Substitutions in a minibinder against a peptidoglycan binding domain-containing protein

The target is a peptidoglycan binding domain-containing protein from Enterobacteriaceae.

Target sequence: VCIRDRSTLLADELCDTGVNMGPSVASKFFQRWLTAMNMRGKLYPDLIPDGAIGPRTITALKGYLSARGKEGEQVLLRALNCSQGARYLELAEGREANEDFLYGWVKERVL

Starting minibinder: SDSDEEAKALAAFAIFLAHMDFSTKVMEQVLDTKPAGNKSEDKEEKERLKKEARDTLKAPAEREKAVVEALLNN

Here is the predicted structure of the unmutated complex.
Amino acid sequence: VCIRDRSTLLADELCDTGVNMGPSVASKFFQRWLTAMNMRGKLYPDLIPDGAIGPRTITALKGYLSARGKEGEQVLLRALNCSQGARYLELAEGREANEDFLYGWVKERVL
Amino acid sequence: SDSDEEAKALAAFAIFLAHMDFSTKVMEQVLDTKPAGNKSEDKEEKERLKKEARDTLKAPAEREKAVVEALLNN
């Protein structure tokens, strides 16, 4: 198995896993960020944030990376971290939260 | 090549998204954990859950670093 074949197989398996897991909150954030940063549709059309990573989302990611490169990859990762932090805050607001874990996550992961 | 870099980036984001969803489930469990009572068995179980949650919640940063390092070196 050559490097290209192994890499392609891994990508297919990860994509299948995402599709087979059903709608996901993380995938919705991913689609929302790709839409928000598509330069008003110039790079690729708006995505429906349905939480299912399919061909339209993959094409959008490719267009995003083609336009913005490695820097764009880091920006998108930072954006997803922002979304995750906002989600954790929402989860904590309805509970007697264990604030040590929330504080620690923000301390280690924030932008 | 460009197609190899695209495949690596796609794989990295797919892994990151799966980990985000998993980490959210762990955070929910941590946030739903009641303060330990005075029973020693409850305290031991809660300390174990806190350790597992702390390790899991750190994993996104460690996994991101590991994935980026693997892609850049090979």

All structures here are predicted, and every binding outcome is computed from them rather than measured.

Trial 1. In silico, the affinity of the binder's Ala9→Leu variant is about on par with that of the starting design, which stays the template (the best design so far). Ala9, in helix 1, only grazes target Leu65. Leucine is longer, yet it still just brushes that residue and target Glu73. Elsewhere, binder Glu6 gains a salt bridge to target Lys62, while some packing against target Leu80, Arg95 and Ala97 is lost, so the changes may cancel.

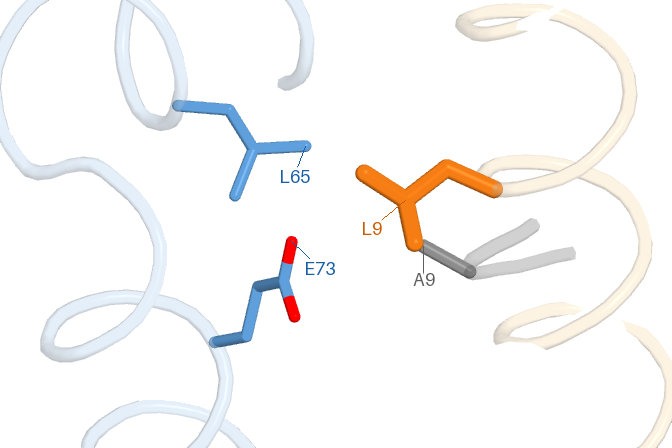
Ala9→Leu is shown with the old side chain in gray, the new one in orange, and target Leu65 and Glu73 in blue. These views use one predicted model apiece and draw its polar contacts as dashes; the text counts only contacts that most of the models share.

Trial 2. Asp21→Gly is predicted to be highly unfavorable for binding. In the template, this helix 1 aspartate hydrogen bonds to target Ser24 and to the backbone of target Ala26, against which it also packs. The variant cannot be placed reliably on the target. Glycine has no side chain to make those contacts and also tends to destabilize helices, and either effect could contribute.

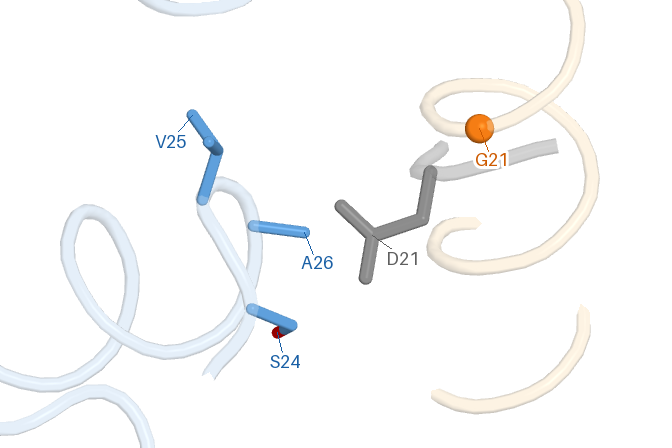
Asp21→Gly is overlaid on the template's pose, beside target Ser24, Val25 and Ala26.

Trial 3. In the Glu5→Trp variant, modelled binding is about as strong as in the template. Glu5, early in helix 1, has no stable contact with the target. Tryptophan lies against target Leu65 and Lys70, and binder Leu71 picks up target Glu73. The added packing brings no clear benefit, perhaps because it lies at the edge of the interface, and Glu5 stays.

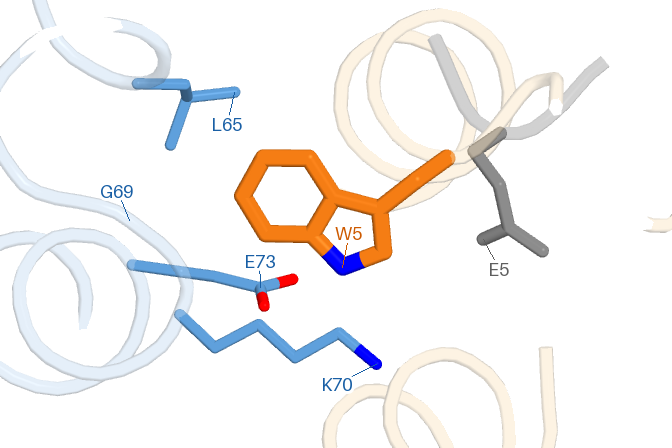
Glu5→Trp appears with target Leu65, Gly69, Lys70 and Glu73.

Trial 4. The computed affinity of the Asp21→Ser variant declines relative to the template. No dependable pose emerges, so it is unclear what becomes of the contacts with target Ser24 and Ala26. Serine can form hydrogen bonds, but it is shorter than aspartate and uncharged, and may not reach this site well enough to hold it.

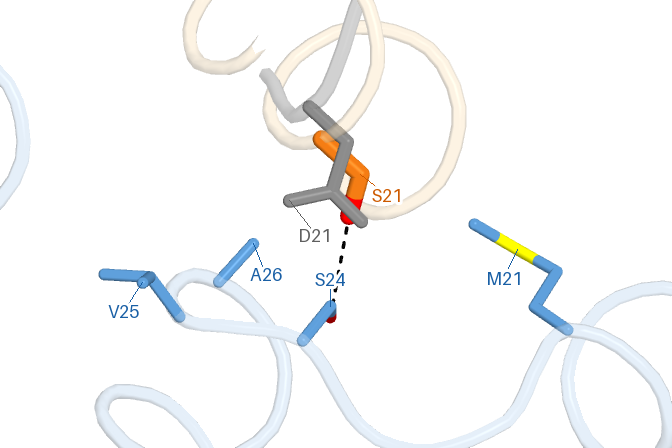
Asp21→Ser is drawn with target Met21, Ser24, Val25 and Ala26.

Trial 5. Ala7→Leu is predicted to be roughly neutral for binding. Neither side chain makes a lasting target contact from this helix 1 position, so the extra hydrophobic surface apparently finds no partner. Farther away, binder Leu72 gains packing with target Glu73, and binder Asp32 loses its packing with target Arg95. The template is unchanged.

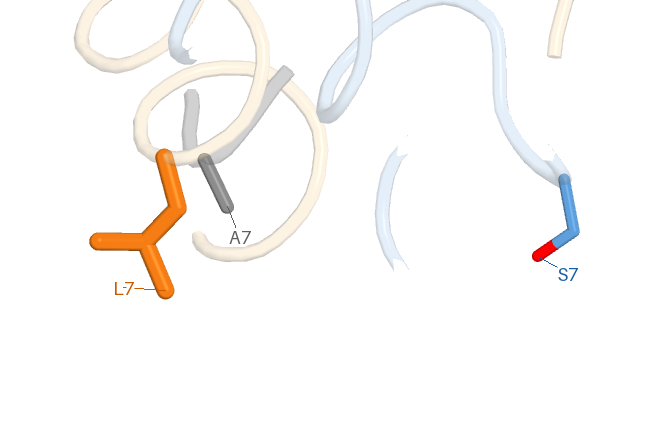
Ala7→Leu is shown with target Ser7.

Trial 6. With Thr24→Asp, the binder is expected to hold the target about as tightly as the template does. Thr24, in helix 1, rests against target Tyr88. Aspartate instead meets target Arg87 and forms a salt bridge, while binder Arg54 loses contact with target Phe101. This looks like an even trade, possibly because the attraction between the charges is offset by the cost of shedding water. Threonine is retained.

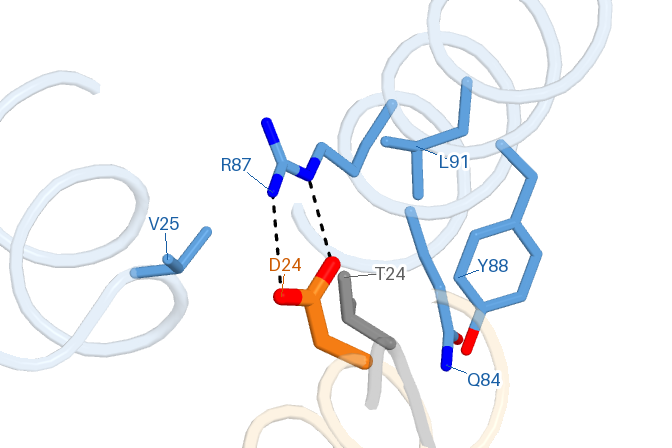
Thr24→Asp appears among target Gln84, Arg87, Tyr88 and Leu91.

Trial 7. In silico, the Leu17→Tyr variant's affinity falls far below the template's. Leu17 sits in the middle of helix 1 and fits against a hydrophobic patch formed by target Ala26, Phe30 and Leu80. The variant has no trustworthy bound pose. A likely reason is that the patch cannot accommodate a longer, rigid ring tipped with a polar hydroxyl.

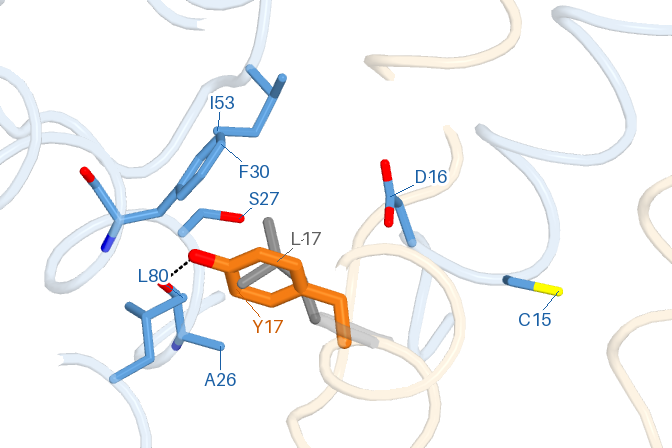
Leu17→Tyr is drawn with target residues including Ala26, Phe30, Ile53 and Leu80.

Trial 8. Met20→Asn is predicted to be very unfavorable for binding. One helical turn beyond Leu17, the binder's methionine contacts target Ala26, Leu80 and Gln84, extending the same patch. With asparagine, the binder's placement becomes uncertain. A short polar amide probably leaves space unfilled and finds too little hydrogen bonding on this largely nonpolar surface.

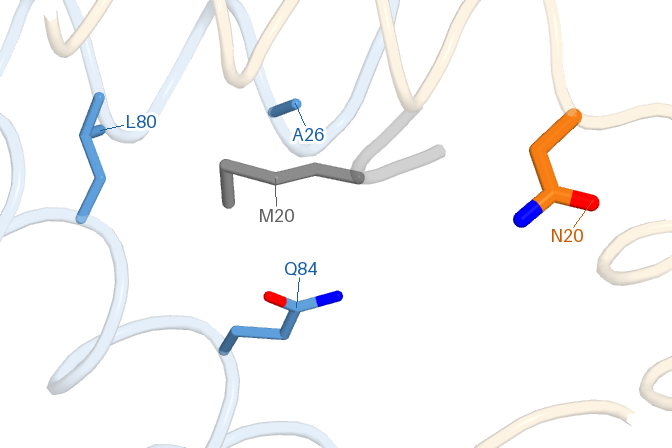
Met20→Asn is superimposed on the template's pose, with target Ala26, Leu80 and Gln84.

Trial 9. In the Pro35→Glu variant, modelled binding is stronger than in the template, and the variant becomes the new template. Pro35, at the end of helix 1, has no stable target contact, and glutamate only skims target Arg95. The pose shifts, however: binder Lys34 now meets target Asn98 and Phe101, and binder Leu31 trades target Ala92 for Arg95. Binder Thr24 and Asp32 lose their packing with target Tyr88 and Arg95, respectively. Since glutamate touches so little, the benefit may be indirect, with the removal of proline letting the helix end settle differently.

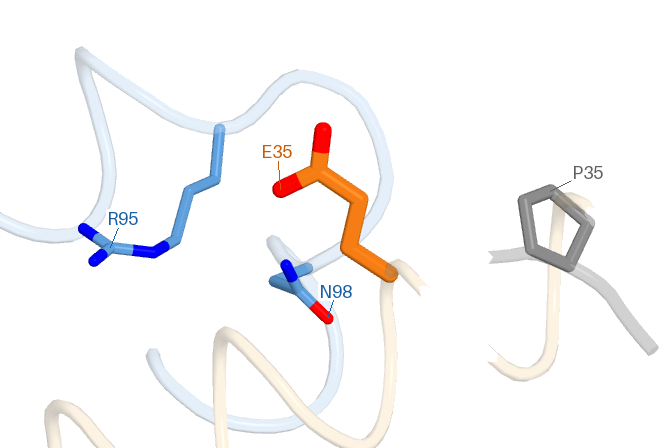
Pro35→Glu is shown near target Arg95 and Asn98, with the old binder overlaid on the new pose.

Trial 10. The Phe13→Asn variant's computed affinity is lower than the template's. From helix 1, the phenyl ring spans target Phe30, Leu61, Glu73, Leu76, Leu77 and Leu80, a mostly hydrophobic pocket. Asparagine keeps only Phe30 and Leu61 of that set, which suggests that it is too small and polar to fill the space. At the other end of the interface, target Phe101 exchanges binder Lys34 for Met27.

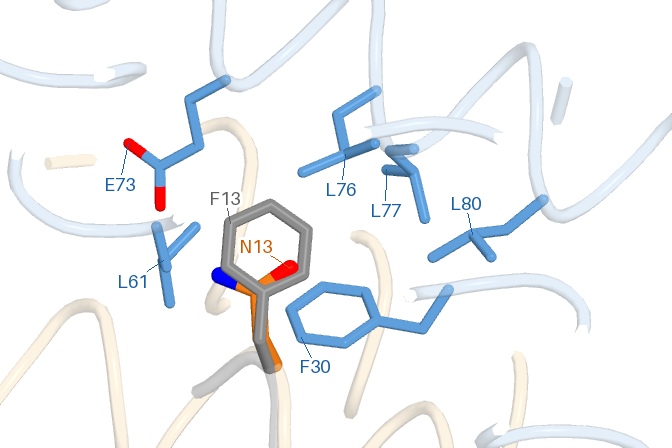
Phe13→Asn appears with target Phe30, Leu61, Glu73, Leu76, Leu77 and Leu80.

Trial 11. Asn74→Gln is essentially neutral for predicted binding and is not kept. The binder's last residue lies in a loop and makes only glancing contact with target Arg6 and Lys70. Glutamine has no steady partner, and a hydrogen bond from the backbone of binder Ser23 to target Tyr88 also disappears. This terminal side chain seems to contribute little.

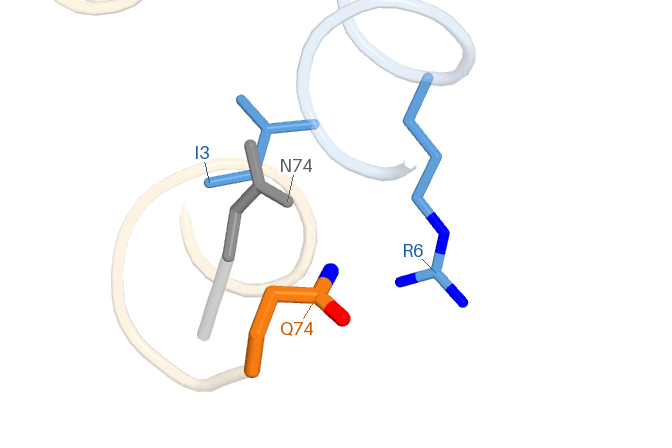
Asn74→Gln is drawn with target Ile3 and Arg6, with the old binder placed on the new pose.

Trial 12. With Pro60→Leu, the binder is expected to hold the target more tightly than the template does, and the substitution is carried forward. Pro60, in helix 2, has no lasting target contact, and leucine only just reaches target Tyr88. The larger change is at binder Glu64, which now hydrogen bonds to target Tyr88 and Trp105 and lies against the tyrosine. Binder Leu10 loses target Ile58, and binder Val67 loses the target's Leu10. Proline cannot donate a backbone hydrogen bond, so replacing it plausibly makes helix 2 more regular and brings Glu64 into position.

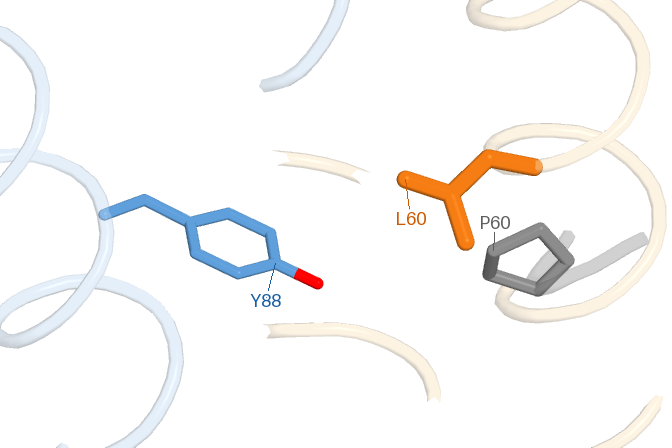
Pro60→Leu is shown beside target Tyr88.

Trial 13. In silico, the Leu10→Ile variant's affinity is close to the template's. The binder's Leu10, in helix 1, contacts target Leu61. Isoleucine preserves that contact and adds target Lys62, while binder Leu72 loses target Arg78. The isomers are alike in size and hydrophobicity, and the site appears indifferent to where the chain branches. Leucine stays.

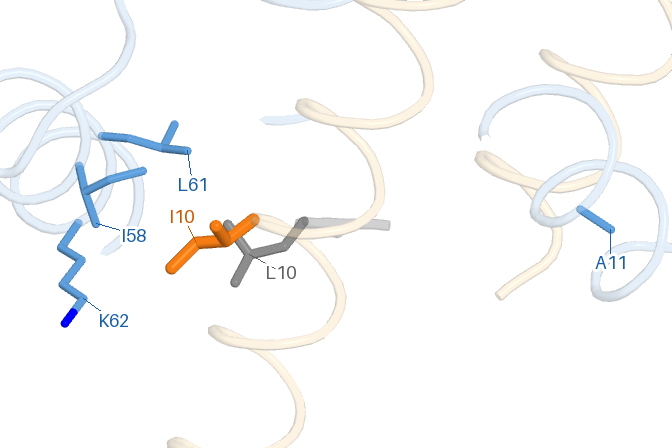
Leu10→Ile appears with target Ala11, Ile58, Leu61 and Lys62.

Trial 14. Phe16→Met is predicted to be highly favorable for binding and joins the template. Phenylalanine at this helix 1 position lies against target Leu77 and Leu80. Methionine keeps both and also reaches target Asn81. New packing appears elsewhere too, with binder Ala9, Leu17 and Val68 meeting target Leu65, Ile53 and Asn81, respectively. Binder Asp21 loses its packing with target Ala26 but keeps its hydrogen bonds. A reasonable inference is that the slimmer, flexible side chain lets both helices seat more closely than the ring allows.

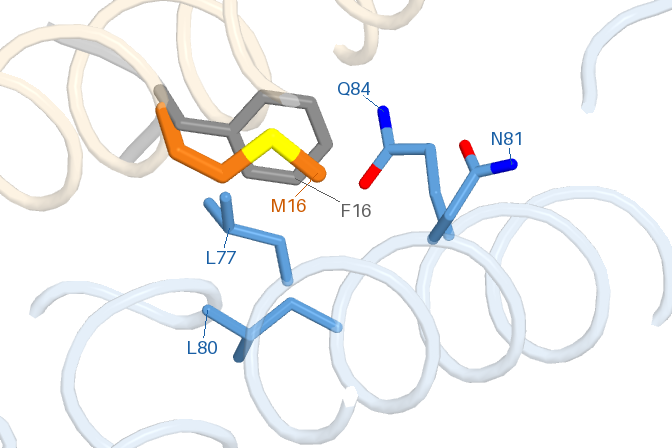
Phe16→Met is drawn with target Leu77, Leu80, Asn81 and Gln84.

Trial 15. When Leu10→Ile is made on the template carrying Met16, modelled binding is about as strong as without it. This time isoleucine gives up target Leu61 in favor of the target's Leu10 and Lys62, and binder Ala61 gains contact with target Arg109. A similar result in both backgrounds supports the idea that either aliphatic side chain will serve. The template keeps leucine.

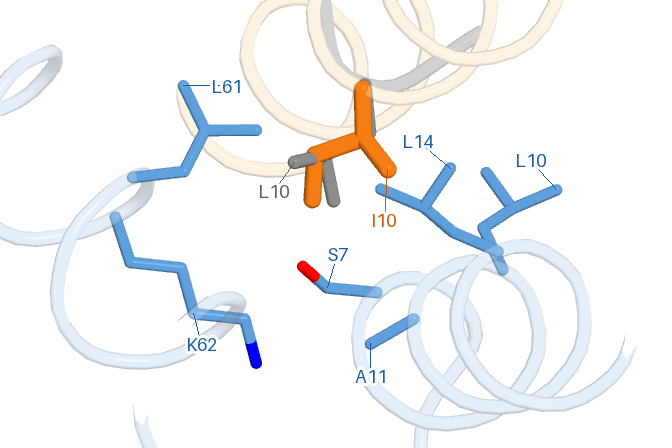
The binder's Leu10→Ile is shown with target Leu10, Leu14, Leu61 and Lys62.

Trial 16. The computed affinity of the Thr24→Ser variant roughly matches the template's. In this template, Thr24 hydrogen bonds to target Gln84, and serine does the same, so threonine's methyl group appears dispensable. Binder Glu28 gains a salt bridge to target Arg87, and binder Lys34 replaces Leu31 against target Asn98. The substitution is not carried forward.

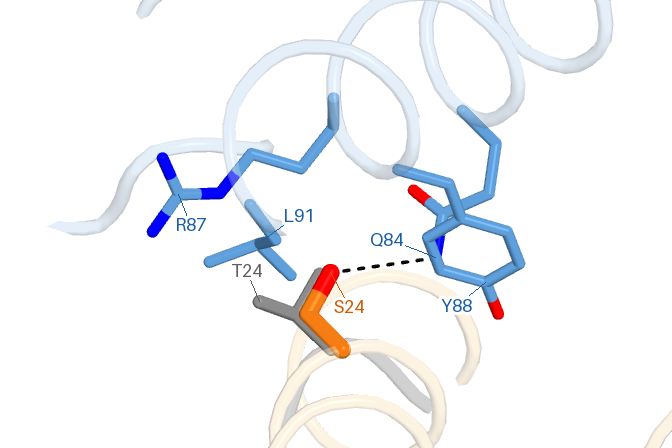
Thr24→Ser appears with target Gln84, Arg87, Tyr88 and Leu91.

Trial 17. Leu31→His is predicted to be unfavorable for binding. Late in helix 1, leucine nestles among target Leu91, Arg95 and Asn98, whereas histidine retains only Arg95. The pose shifts, and target Gln84 loses its hydrogen bonds to binder Thr24 and the Met20 backbone, while binder Ala9 leaves target Leu65. New contacts, including binder Ser23 with target Tyr88, apparently do not compensate. The flat, polar imidazole is probably a poorer partner for target Leu91, and the effect seems to spread along the helix.

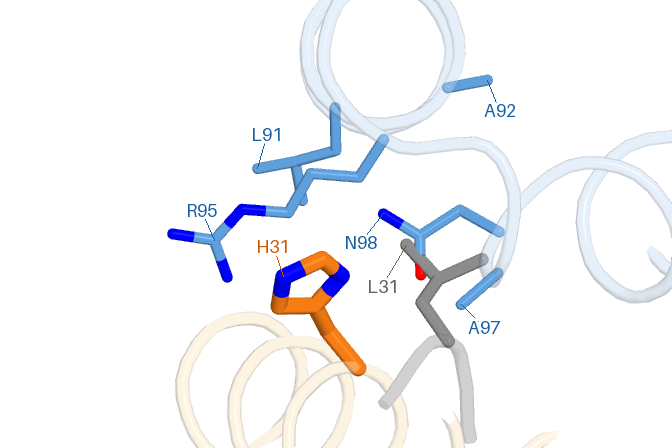
Leu31→His is drawn with target Leu91, Ala92, Arg95, Ala97 and Asn98.

Trial 18. In the Asp21→Tyr variant, binding is expected to be about as strong as in the template, which keeps aspartate. The hydrogen bonds to target Ser24 and the Ala26 backbone give way to packing against target Met21 and Ser24. Binder Leu17 loses target Leu80, and binder Leu31 loses target Asn98. Aspartate's hydrogen bonds therefore look replaceable, perhaps because a large ring offers packing that glycine and serine cannot. Those smaller residues were tried on the starting design, though, so this template may also be more forgiving.

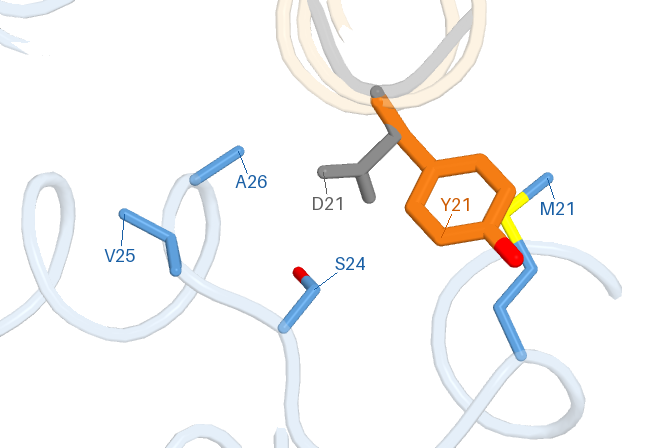
The binder's Asp21→Tyr is shown with target Met21, Ser24, Val25 and Ala26.

Trial 19. In silico, the Ala14→Met variant's affinity is about level with the template's. The binder's Ala14, in helix 1, touches the target's Leu14, while the longer methionine reaches target Ile53 instead. Exchanging one hydrophobic partner for another seems to bring no net gain, and alanine stays.

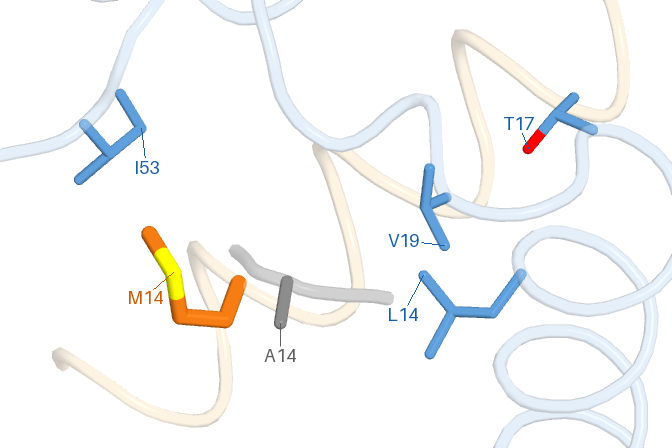
The binder's Ala14→Met appears with target Leu14, Thr17, Val19 and Ile53.

The best design overall is the variant from trial 14, which combines Pro35→Glu, Pro60→Leu and Phe16→Met. It is predicted to bind far better than the starting design, and its interface is modelled with confidence.

Final sequence: SDSDEEAKALAAFAIMLAHMDFSTKVMEQVLDTKEAGNKSEDKEEKERLKKEARDTLKALAEREKAVVEALLNN

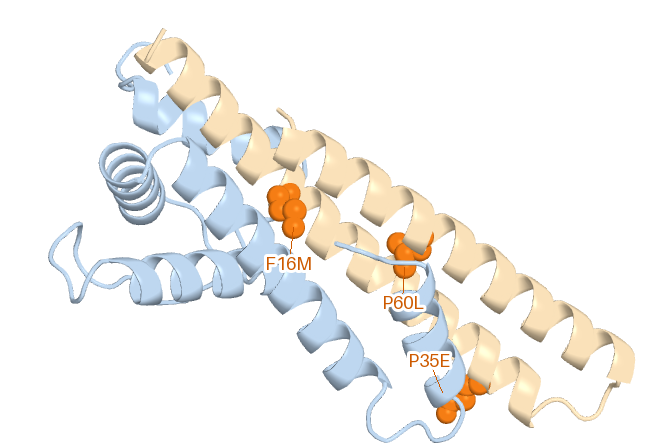
The whole final complex is shown with the target in pale blue, the binder in pale orange, and the side chains that differ from the start as orange spheres.

Against this target, the predictions favor a well-fitted hydrophobic face on helix 1. Binder Phe13, Met16, Leu17 and Met20 cover the surface around target Ala26, Phe30, Leu61, Leu77 and Leu80. Among the residues compared, position 13 prefers a large nonpolar ring, 17 an aliphatic side chain, and 16 and 20 a flexible methionine. Farther along, position 31 prefers leucine against target Leu91. The choices to avoid are asparagine at 13 or 20, phenylalanine at 16, tyrosine at 17 and histidine at 31.

Around that core, the predictions favor a side chain at binder position 21 that engages the region of target Ser24, through hydrogen bonds as aspartate does or, in the final background, through packing as tyrosine does. Glycine and serine fare poorly there. Both helices do better with the proline at 35 or 60 replaced, apparently because other binder residues then engage: Lys34 with target Phe101, and Glu64 with target Tyr88 and Trp105. Binder positions 10, 24 and 74 tolerate the modest changes tried, while larger hydrophobic side chains at 5, 7, 9 and 14 offer no clear predicted gain.